Side-chain substitutions in a nanobody designed against glutamate racemase

The target was glutamate racemase from Campylobacter concisus: MRIGIFDSGLGGLSVLNEALSKLSEHEFLYYADVKNVPYGQKSRDEILKFSFDAVKFLVKNGAKAVVVACNTATSVAIKELRANLSVPIIGMEPAVKKAHDLSHDDALKTLVIATPVTVNGAKLKELIINLNAKDKTELLALPRLVNFAEKAEFESENVKSYLKEELVKFDLSKFDFLVLGCTHFNYFKDSLREILPPNVSIIDGNEGTIKRLISELGLKISSVNLTPNVKFFYSGEEVCEQNELEKISRNLARLEKMRAIC

The starting nanobody, numbered sequentially along its chain, was: QVQLQESGGGLVQPGGSLRLSCAASGFPLSEARMRWYRQAPGEEREFVAFINEKGDYANYADSVKGRFTISRDNGKNTLYLQMNSLKPEDTAVYFCVAIGPDLERSWGQGTQVTVSS

This is the structural model for those sequences.
Amino acid sequence: MRIGIFDSGLGGLSVLNEALSKLSEHEFLYYADVKNVPYGQKSRDEILKFSFDAVKFLVKNGAKAVVVACNTATSVAIKELRANLSVPIIGMEPAVKKAHDLSHDDALKTLVIATPVTVNGAKLKELIINLNAKDKTELLALPRLVNFAEKAEFESENVKSYLKEELVKFDLSKFDFLVLGCTHFNYFKDSLREILPPNVSIIDGNEGTIKRLISELGLKISSVNLTPNVKFFYSGEEVCEQNELEKISRNLARLEKMRAIC
Amino acid sequence: QVQLQESGGGLVQPGGSLRLSCAASGFPLSEARMRWYRQAPGEEREFVAFINEKGDYANYADSVKGRFTISRDNGKNTLYLQMNSLKPEDTAVYFCVAIGPDLERSWGQGTQVTVSS
Repeated sequence: MRIGIFDSGLGGLSVLNEALSKLSEHEFLYYADVKNVPYGQKSRDEILKFSFDAVKFLVKNGAKAVVVACNTATSVAIKELRANLSVPIIGMEPAVKKAHDLSHDDALKTLVIATPVTVNGAKLKELIINLNAKDKTELLALPRLVNFAEKAEFESENVKSYLKEELVKFDLSKFDFLVLGCTHFNYFKDSLREILPPNVSIIDGNEGTIKRLISELGLKISSVNLTPNVKFFYSGEEVCEQNELEKISRNLARLEKMRAIC
Repeated sequence: QVQLQESGGGLVQPGGSLRLSCAASGFPLSEARMRWYRQAPGEEREFVAFINEKGDYANYADSVKGRFTISRDNGKNTLYLQMNSLKPEDTAVYFCVAIGPDLERSWGQGTQVTVSS
């Protein structure tokens, strides 16, 4: 089956990496909207337009289902995409729900890091209210991490200083989880693990998203890894240059190293 | 398959001490981060203490710092909570919890601690 994956940039490679670990027998089309990244600074109407352009492109190129791997695009566009397209559209699963389910009703808190659009978005706020988790959930916008990830700047002192300055605002001994509310943030799990005390677990929505994809499509999990069958597109143009494919390969290798960090 | 069994609870006077044990079976304790929780009647569960897999990092709720000590013996597959200078507000059912590499939690059945004159 041919499956499309859309992200604003290269953060959705973390979702692709999760998909390849379980669905290596399938074809993937990966769409990064590099001309318009980051989405966290765009208007909602712009994000909606970009999301439609990306998803329509993937369907035109034979995608039978599309994963919207961008948390910001899921927050803004998922309802409209589902209403106007005939293929299954899978949005990012909110790891906040996973954190809530894992922590039960104890007094420990969850910190959600995300883009400004996601932090201020109605969808995340409604979810937190519906979980009765308002008093246990703190939100932190980290827009600079998207810029760092798109430049492949993962381990610099600029990254580490930024994370330390932002996280010092919280008494992390009172927390159970840090939730990655943006796919780009998966590139920084090692730096986050270094800063966070061991009592804080790092979680994301990638596994939950791929589980939902499998369930919605009735797919079988493959335990045998094959050579990946993936085509990459930057804002509607296929990526064929060897140097760009090597950059993508290096990013995927980094995300595989980050995947086990929790 | 994963099983946790607490023991060592009981009745103690204020200022007294107890040592709780949590015996693990069905998995190596060395693979799990461990916590103690407690729950008083009519209250939500409350975090008490955390210890990492190696036992070289521990963290405590403010209400028990300096009085309680979490420890582990991976060779005996057992978690401990030493509770000193007990107060009536420490009265609760105490639970051990194992957090596996998949972040799933396995709960013990609990052991009652009662601090009363």

The site on the target consisted largely of loops, including Asp105 to Leu108, Ser173 to Asp176 and Pro197 to Val200. Beside them lay the strand residues Phe177 and Ser201 to Ile203, the helical Leu102 and the terminal Cys262. All structures and binding outcomes described here were computed, and none was checked by experiment. Each mutant was made from, and compared with, the current lead, initially the starting nanobody.

The first mutant was R35F/F50I/N59R. In the nanobody, Arg35 of CDR1 formed a salt bridge with target Asp176 and a hydrogen bond to the Asn199 backbone. In CDR2, Phe50 rested against target Pro198 and Asn199, while Asn59 bonded to the Ser173 backbone. The change was predicted to weaken binding greatly, leaving no reliable placement on the target. Phenylalanine cannot replace arginine's polar bonds, though any of the three substitutions could have contributed.

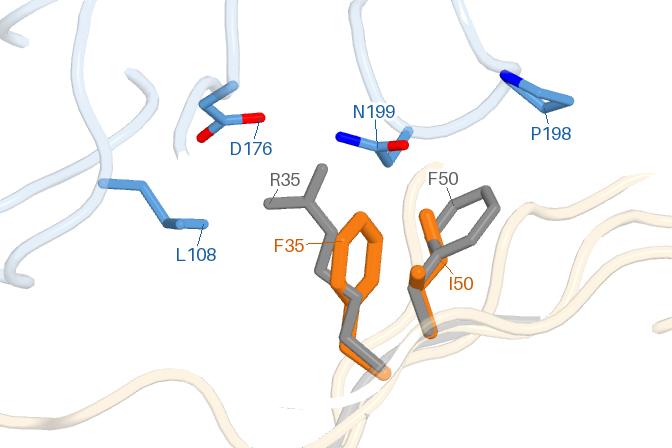
R35F and F50I are laid onto the earlier pose near target Leu108, Asp176, Pro198 and Asn199, with old side chains gray, new ones orange and target residues blue. Dashes in these pictures mark polar contacts in a single prediction; the text counts only contacts that most of the models share.

R35H/Y57R paired another replacement of Arg35 with one of CDR2 Tyr57, which lay against target Pro198 and hydrogen-bonded to Asn199. By the model, this mutant was far less likely to bind, and its position was uncertain. Histidine is shorter than arginine and mostly uncharged, so it probably served Asp176 poorly, while position 57 lost a ring suited to covering proline.

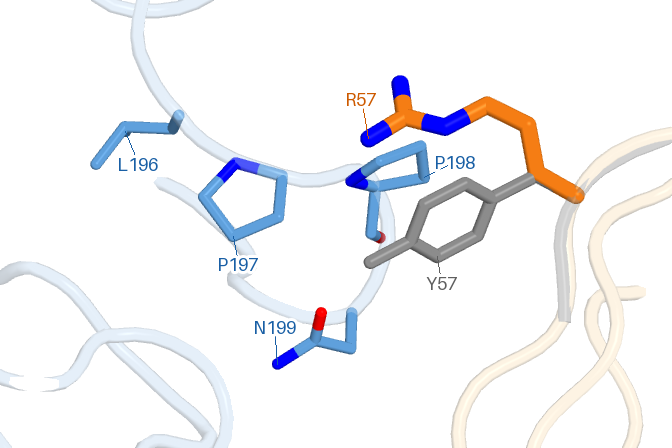
Y57R is laid onto the earlier pose beside target Pro197, Pro198 and Asn199.

In E53Q/P101L, the residues replaced were CDR2 Glu53, which had no persistent target contact, and CDR3 Pro101, which grazed target Cys262. The pair was predicted to strengthen binding and became the current lead. Gln53 and Leu101 added no contacts, so the interface offered no explanation for the gain.

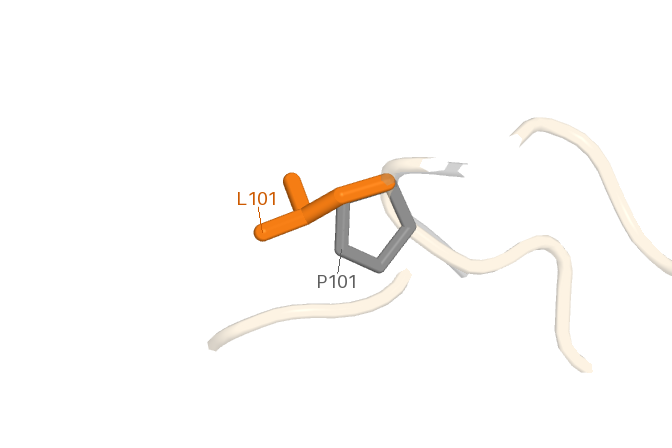
P101L is shown with no target residue near enough to draw.

L29F/N52D/G100L altered one residue in each CDR. Leu29 and Gly100 made no lasting contact with the target, and Asn52 only brushed its Pro198. Predicted binding was essentially unchanged, and the lead was retained. Asp52 sat more closely against Pro198, while Phe29 and Leu100 stayed out of contact.

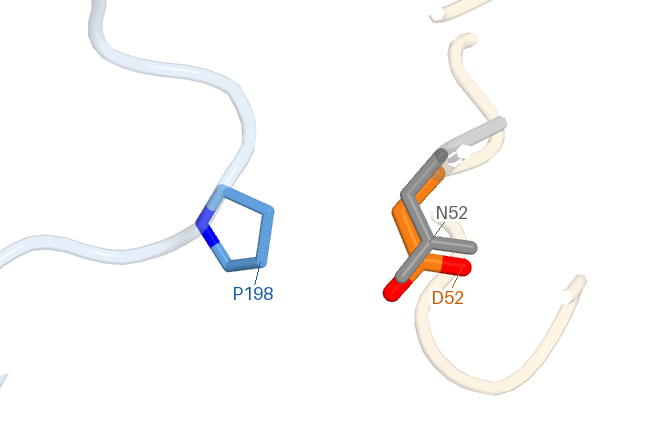
N52D is shown beside target Pro198.

R35K/N59D/R105Y revisited Arg35 and Asn59 along with CDR3 Arg105, which in the starting design made salt bridges to target Asp106 and Asp176, and both touched Leu102 and bonded to its backbone. A large loss of binding was predicted, with no dependable pose. Lysine kept the charge at 35 but lacked arginine's broad hydrogen-bonding group. The other substitutions made the nanobody more negative, which plausibly suited the target's aspartates poorly.

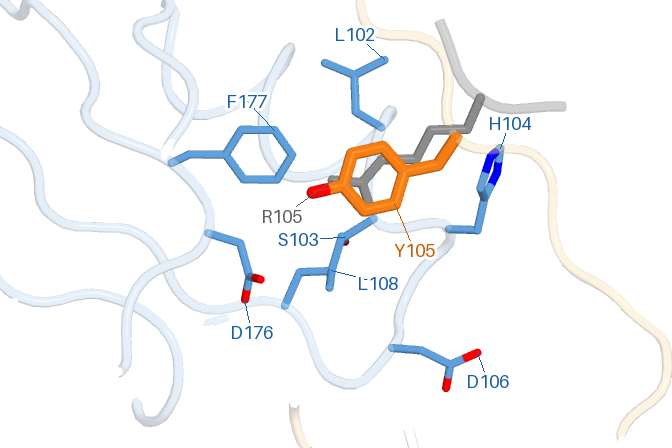
R105Y is shown among target Leu102, Asp106, Asp176 and Phe177.

G100L was then made alone, at the CDR3 glycine that lacked steady target contacts. The model judged this mutant much less likely to bind. Leu100 made no steady contact either, so the cause may have been the loop's shape, since glycine permits backbone angles that leucine disfavors. The accompanying L29F/N52D had apparently offset this cost earlier.

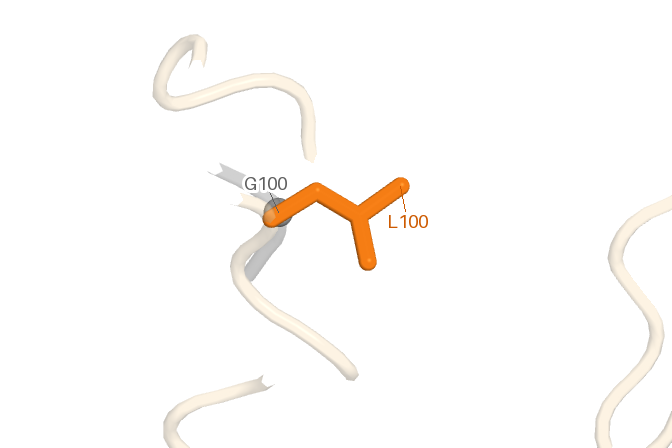
G100L is shown without target residues, none being close enough.

The next mutant was Y57W/L101R/L103A. In the lead, Tyr57 covered target Pro197 and Pro198 and bonded to Asn199, Leu101 skimmed Cys262, and CDR3 Leu103 nestled against Ser201, Ile203 and Cys262. Binding was predicted to weaken. Trp57 still covered the prolines but lost the hydrogen bond, Arg101 remained peripheral, and Ala103 made only glancing contacts. The missing bond and the reduced nonpolar packing were both plausible causes.

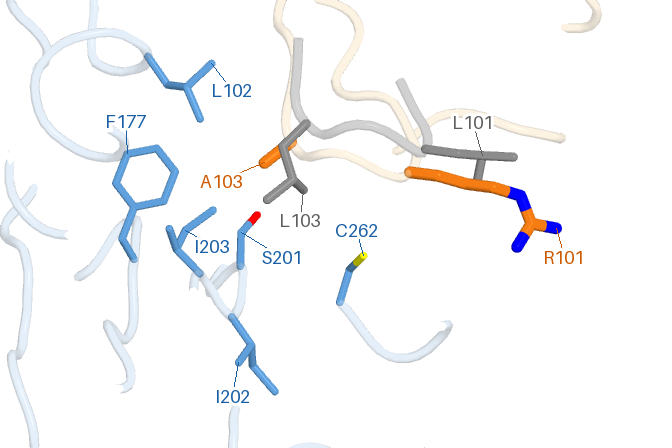
L103A and L101R are shown with target Leu102, Phe177, Ser201, Ile203 and Cys262.

Y57F/R105A removed the hydroxyl from the tyrosine that bonded to target Asn199 and truncated the arginine that paired with the target's aspartates. This was predicted to weaken binding severely, and no credible complex emerged. The ring at 57 survived, suggesting that the hydroxyl, Arg105 or both were important.

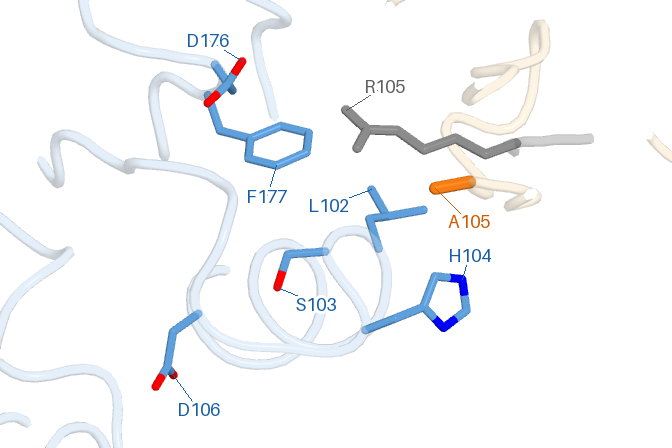
R105A is shown near target Leu102, Asp106, Asp176 and Phe177.

L29F by itself enlarged a CDR1 residue that had no regular contact with the target. The mutant was more likely to bind, by the model, and became the current lead. Phe29 also stayed off the target, so its benefit was presumably indirect, perhaps through firmer packing of CDR1.

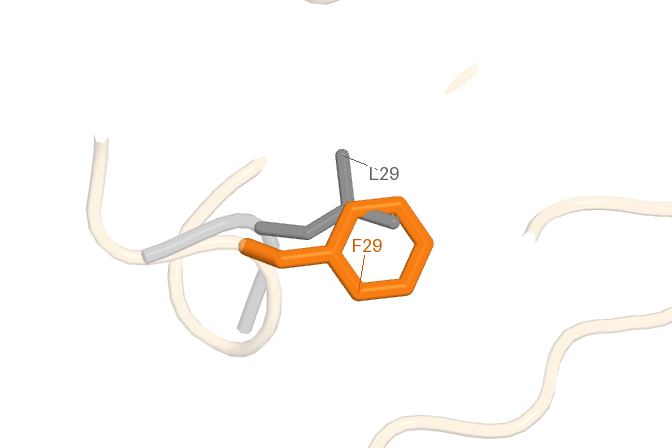
L29F is shown with no target residue within drawing range.

G100L was repeated on this Phe29 background, again replacing a glycine without steady contacts. Predicted binding fell sharply, and this time the nanobody could not be placed with confidence. Phe29 alone was evidently insufficient to accommodate Leu100.

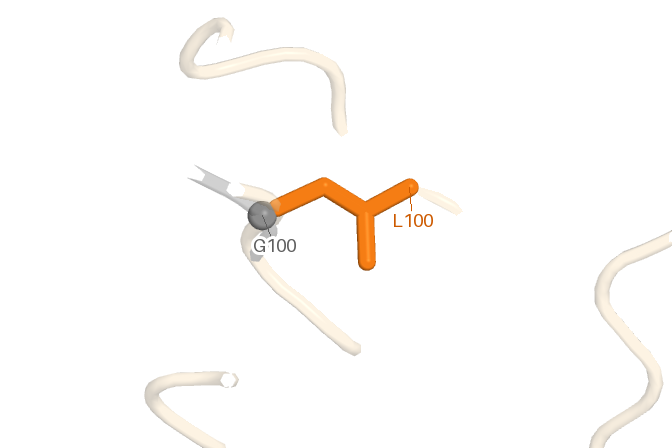
G100L appears alone, as no target residue lies close enough.

N52V/Y57W changed two CDR2 residues facing target Pro198: Asn52 touched it lightly, whereas Tyr57 lay across it and bonded to Asn199. By the model, binding became far less likely, with no trustworthy pose. Tryptophan had previously been accommodated at 57, albeit without the hydrogen bond, so the branched, nonpolar Val52 may have added to the penalty.

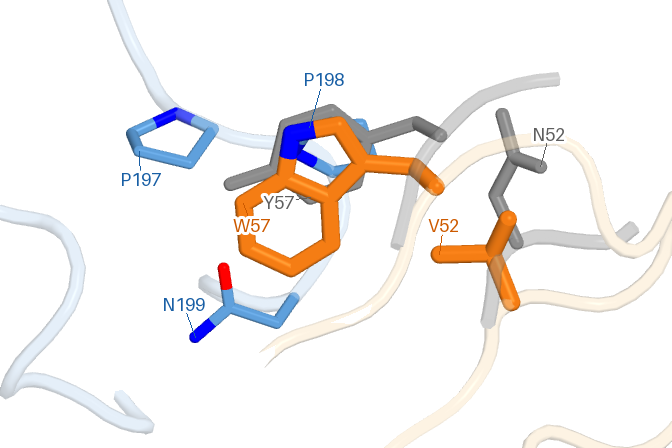
Y57W and N52V are shown beside target Pro197, Pro198 and Asn199.

R33S/Y57L/R105D replaced Tyr57 and two arginines. CDR1 Arg33 hydrogen-bonded to target Ser201 and the Pro198 backbone, despite lying near the like-charged Arg193. Arg105 now paired with target Asp176 and leaned on Phe177. The combination was predicted to weaken binding markedly and gave no convincing pose. Ser33 was probably too short to keep its bonds, Leu57 had no hydroxyl, and Asp105 would be expected to repel Asp176.

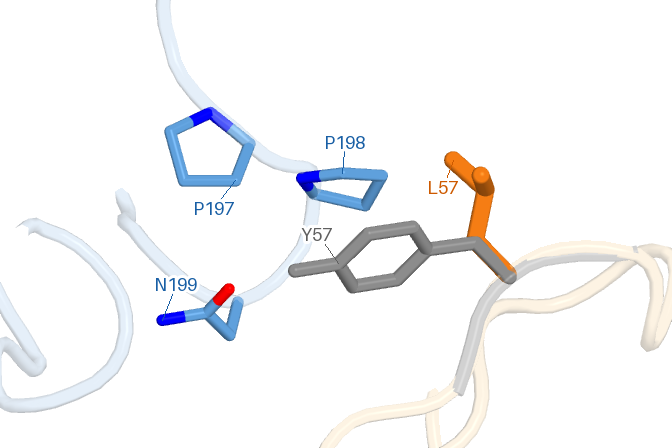
Y57L is laid onto the earlier pose next to target Pro197, Pro198 and Asn199.

N52D/G100L/L101P restored the original proline alongside two substitutions seen before. Asn52 and Leu101 had only marginal contact with target Pro198 and Cys262, respectively, and Gly100 had none that persisted. Stronger binding was predicted, and this mutant became the current lead. The contacts at these positions scarcely changed. Leu100 was thus acceptable in this company, possibly because Pro101 reshaped CDR3 or Asp52 compensated, but no single substitution could be credited.

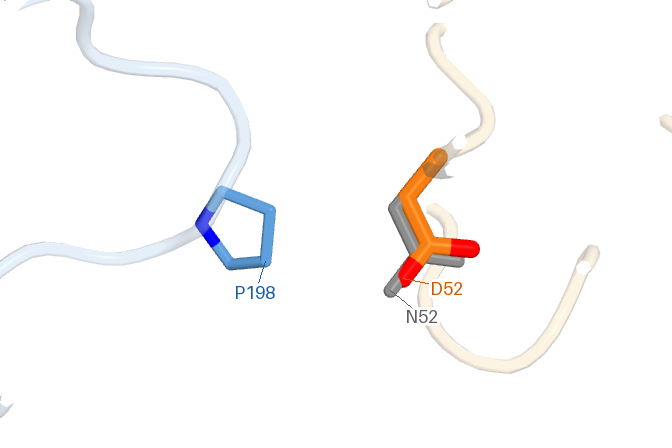
N52D is shown next to target Pro198.

R33L/L103Y replaced the arginine bonded to target Pro198 and Ser201, and the leucine seated against Ser201, Ile203 and Cys262. The model rated this mutant far less likely to bind and found no secure position for it. Leucine's side chain cannot hydrogen-bond, and tyrosine may have been too bulky at 103.

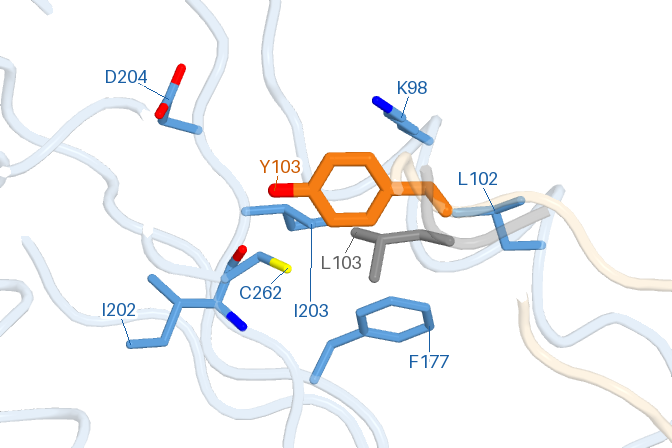
L103Y is laid onto the earlier pose among target Leu102, Phe177, Ile203 and Cys262.

The best design overall therefore carried L29F/N52D/E53Q/G100L. It had a confidently modelled interface and was predicted to bind far more strongly than the starting nanobody.

Its sequence was: QVQLQESGGGLVQPGGSLRLSCAASGFPFSEARMRWYRQAPGEEREFVAFIDQKGDYANYADSVKGRFTISRDNGKNTLYLQMNSLKPEDTAVYFCVAILPDLERSWGQGTQVTVSS

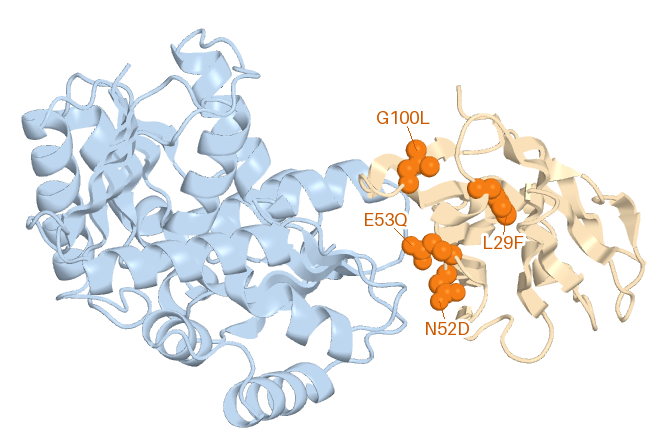
The final complex is shown with the target pale blue, the nanobody pale orange and the side chains differing from the start as orange spheres.

For this target, the predictions favored arginines at nanobody positions 35 and 105 to pair with target Asp176, and at 33 to bond with Ser201 and the Pro198 backbone. They favored aromatic Phe50 and Tyr57 over the target's proline loop, with a hydroxyl for Asn199, and a medium-sized nonpolar Leu103 against Ile203. Nanobody Asn59 bonded to the target's Ser173 backbone, while the unvaried framework residues Tyr37, Phe47 and Asp62 met target Asp106, Leu108 and Lys174, respectively.

Every mutant that replaced one of these arginines, Phe50, Tyr57, Asn59 or Leu103 was predicted to bind more weakly, although none was changed alone. The predictions thus argued against stripping their charges, rings or hydrogen bonds, resizing position 103, or introducing Leu100 by itself. The modelled gains came from residues with little or no target contact, most clearly Phe29.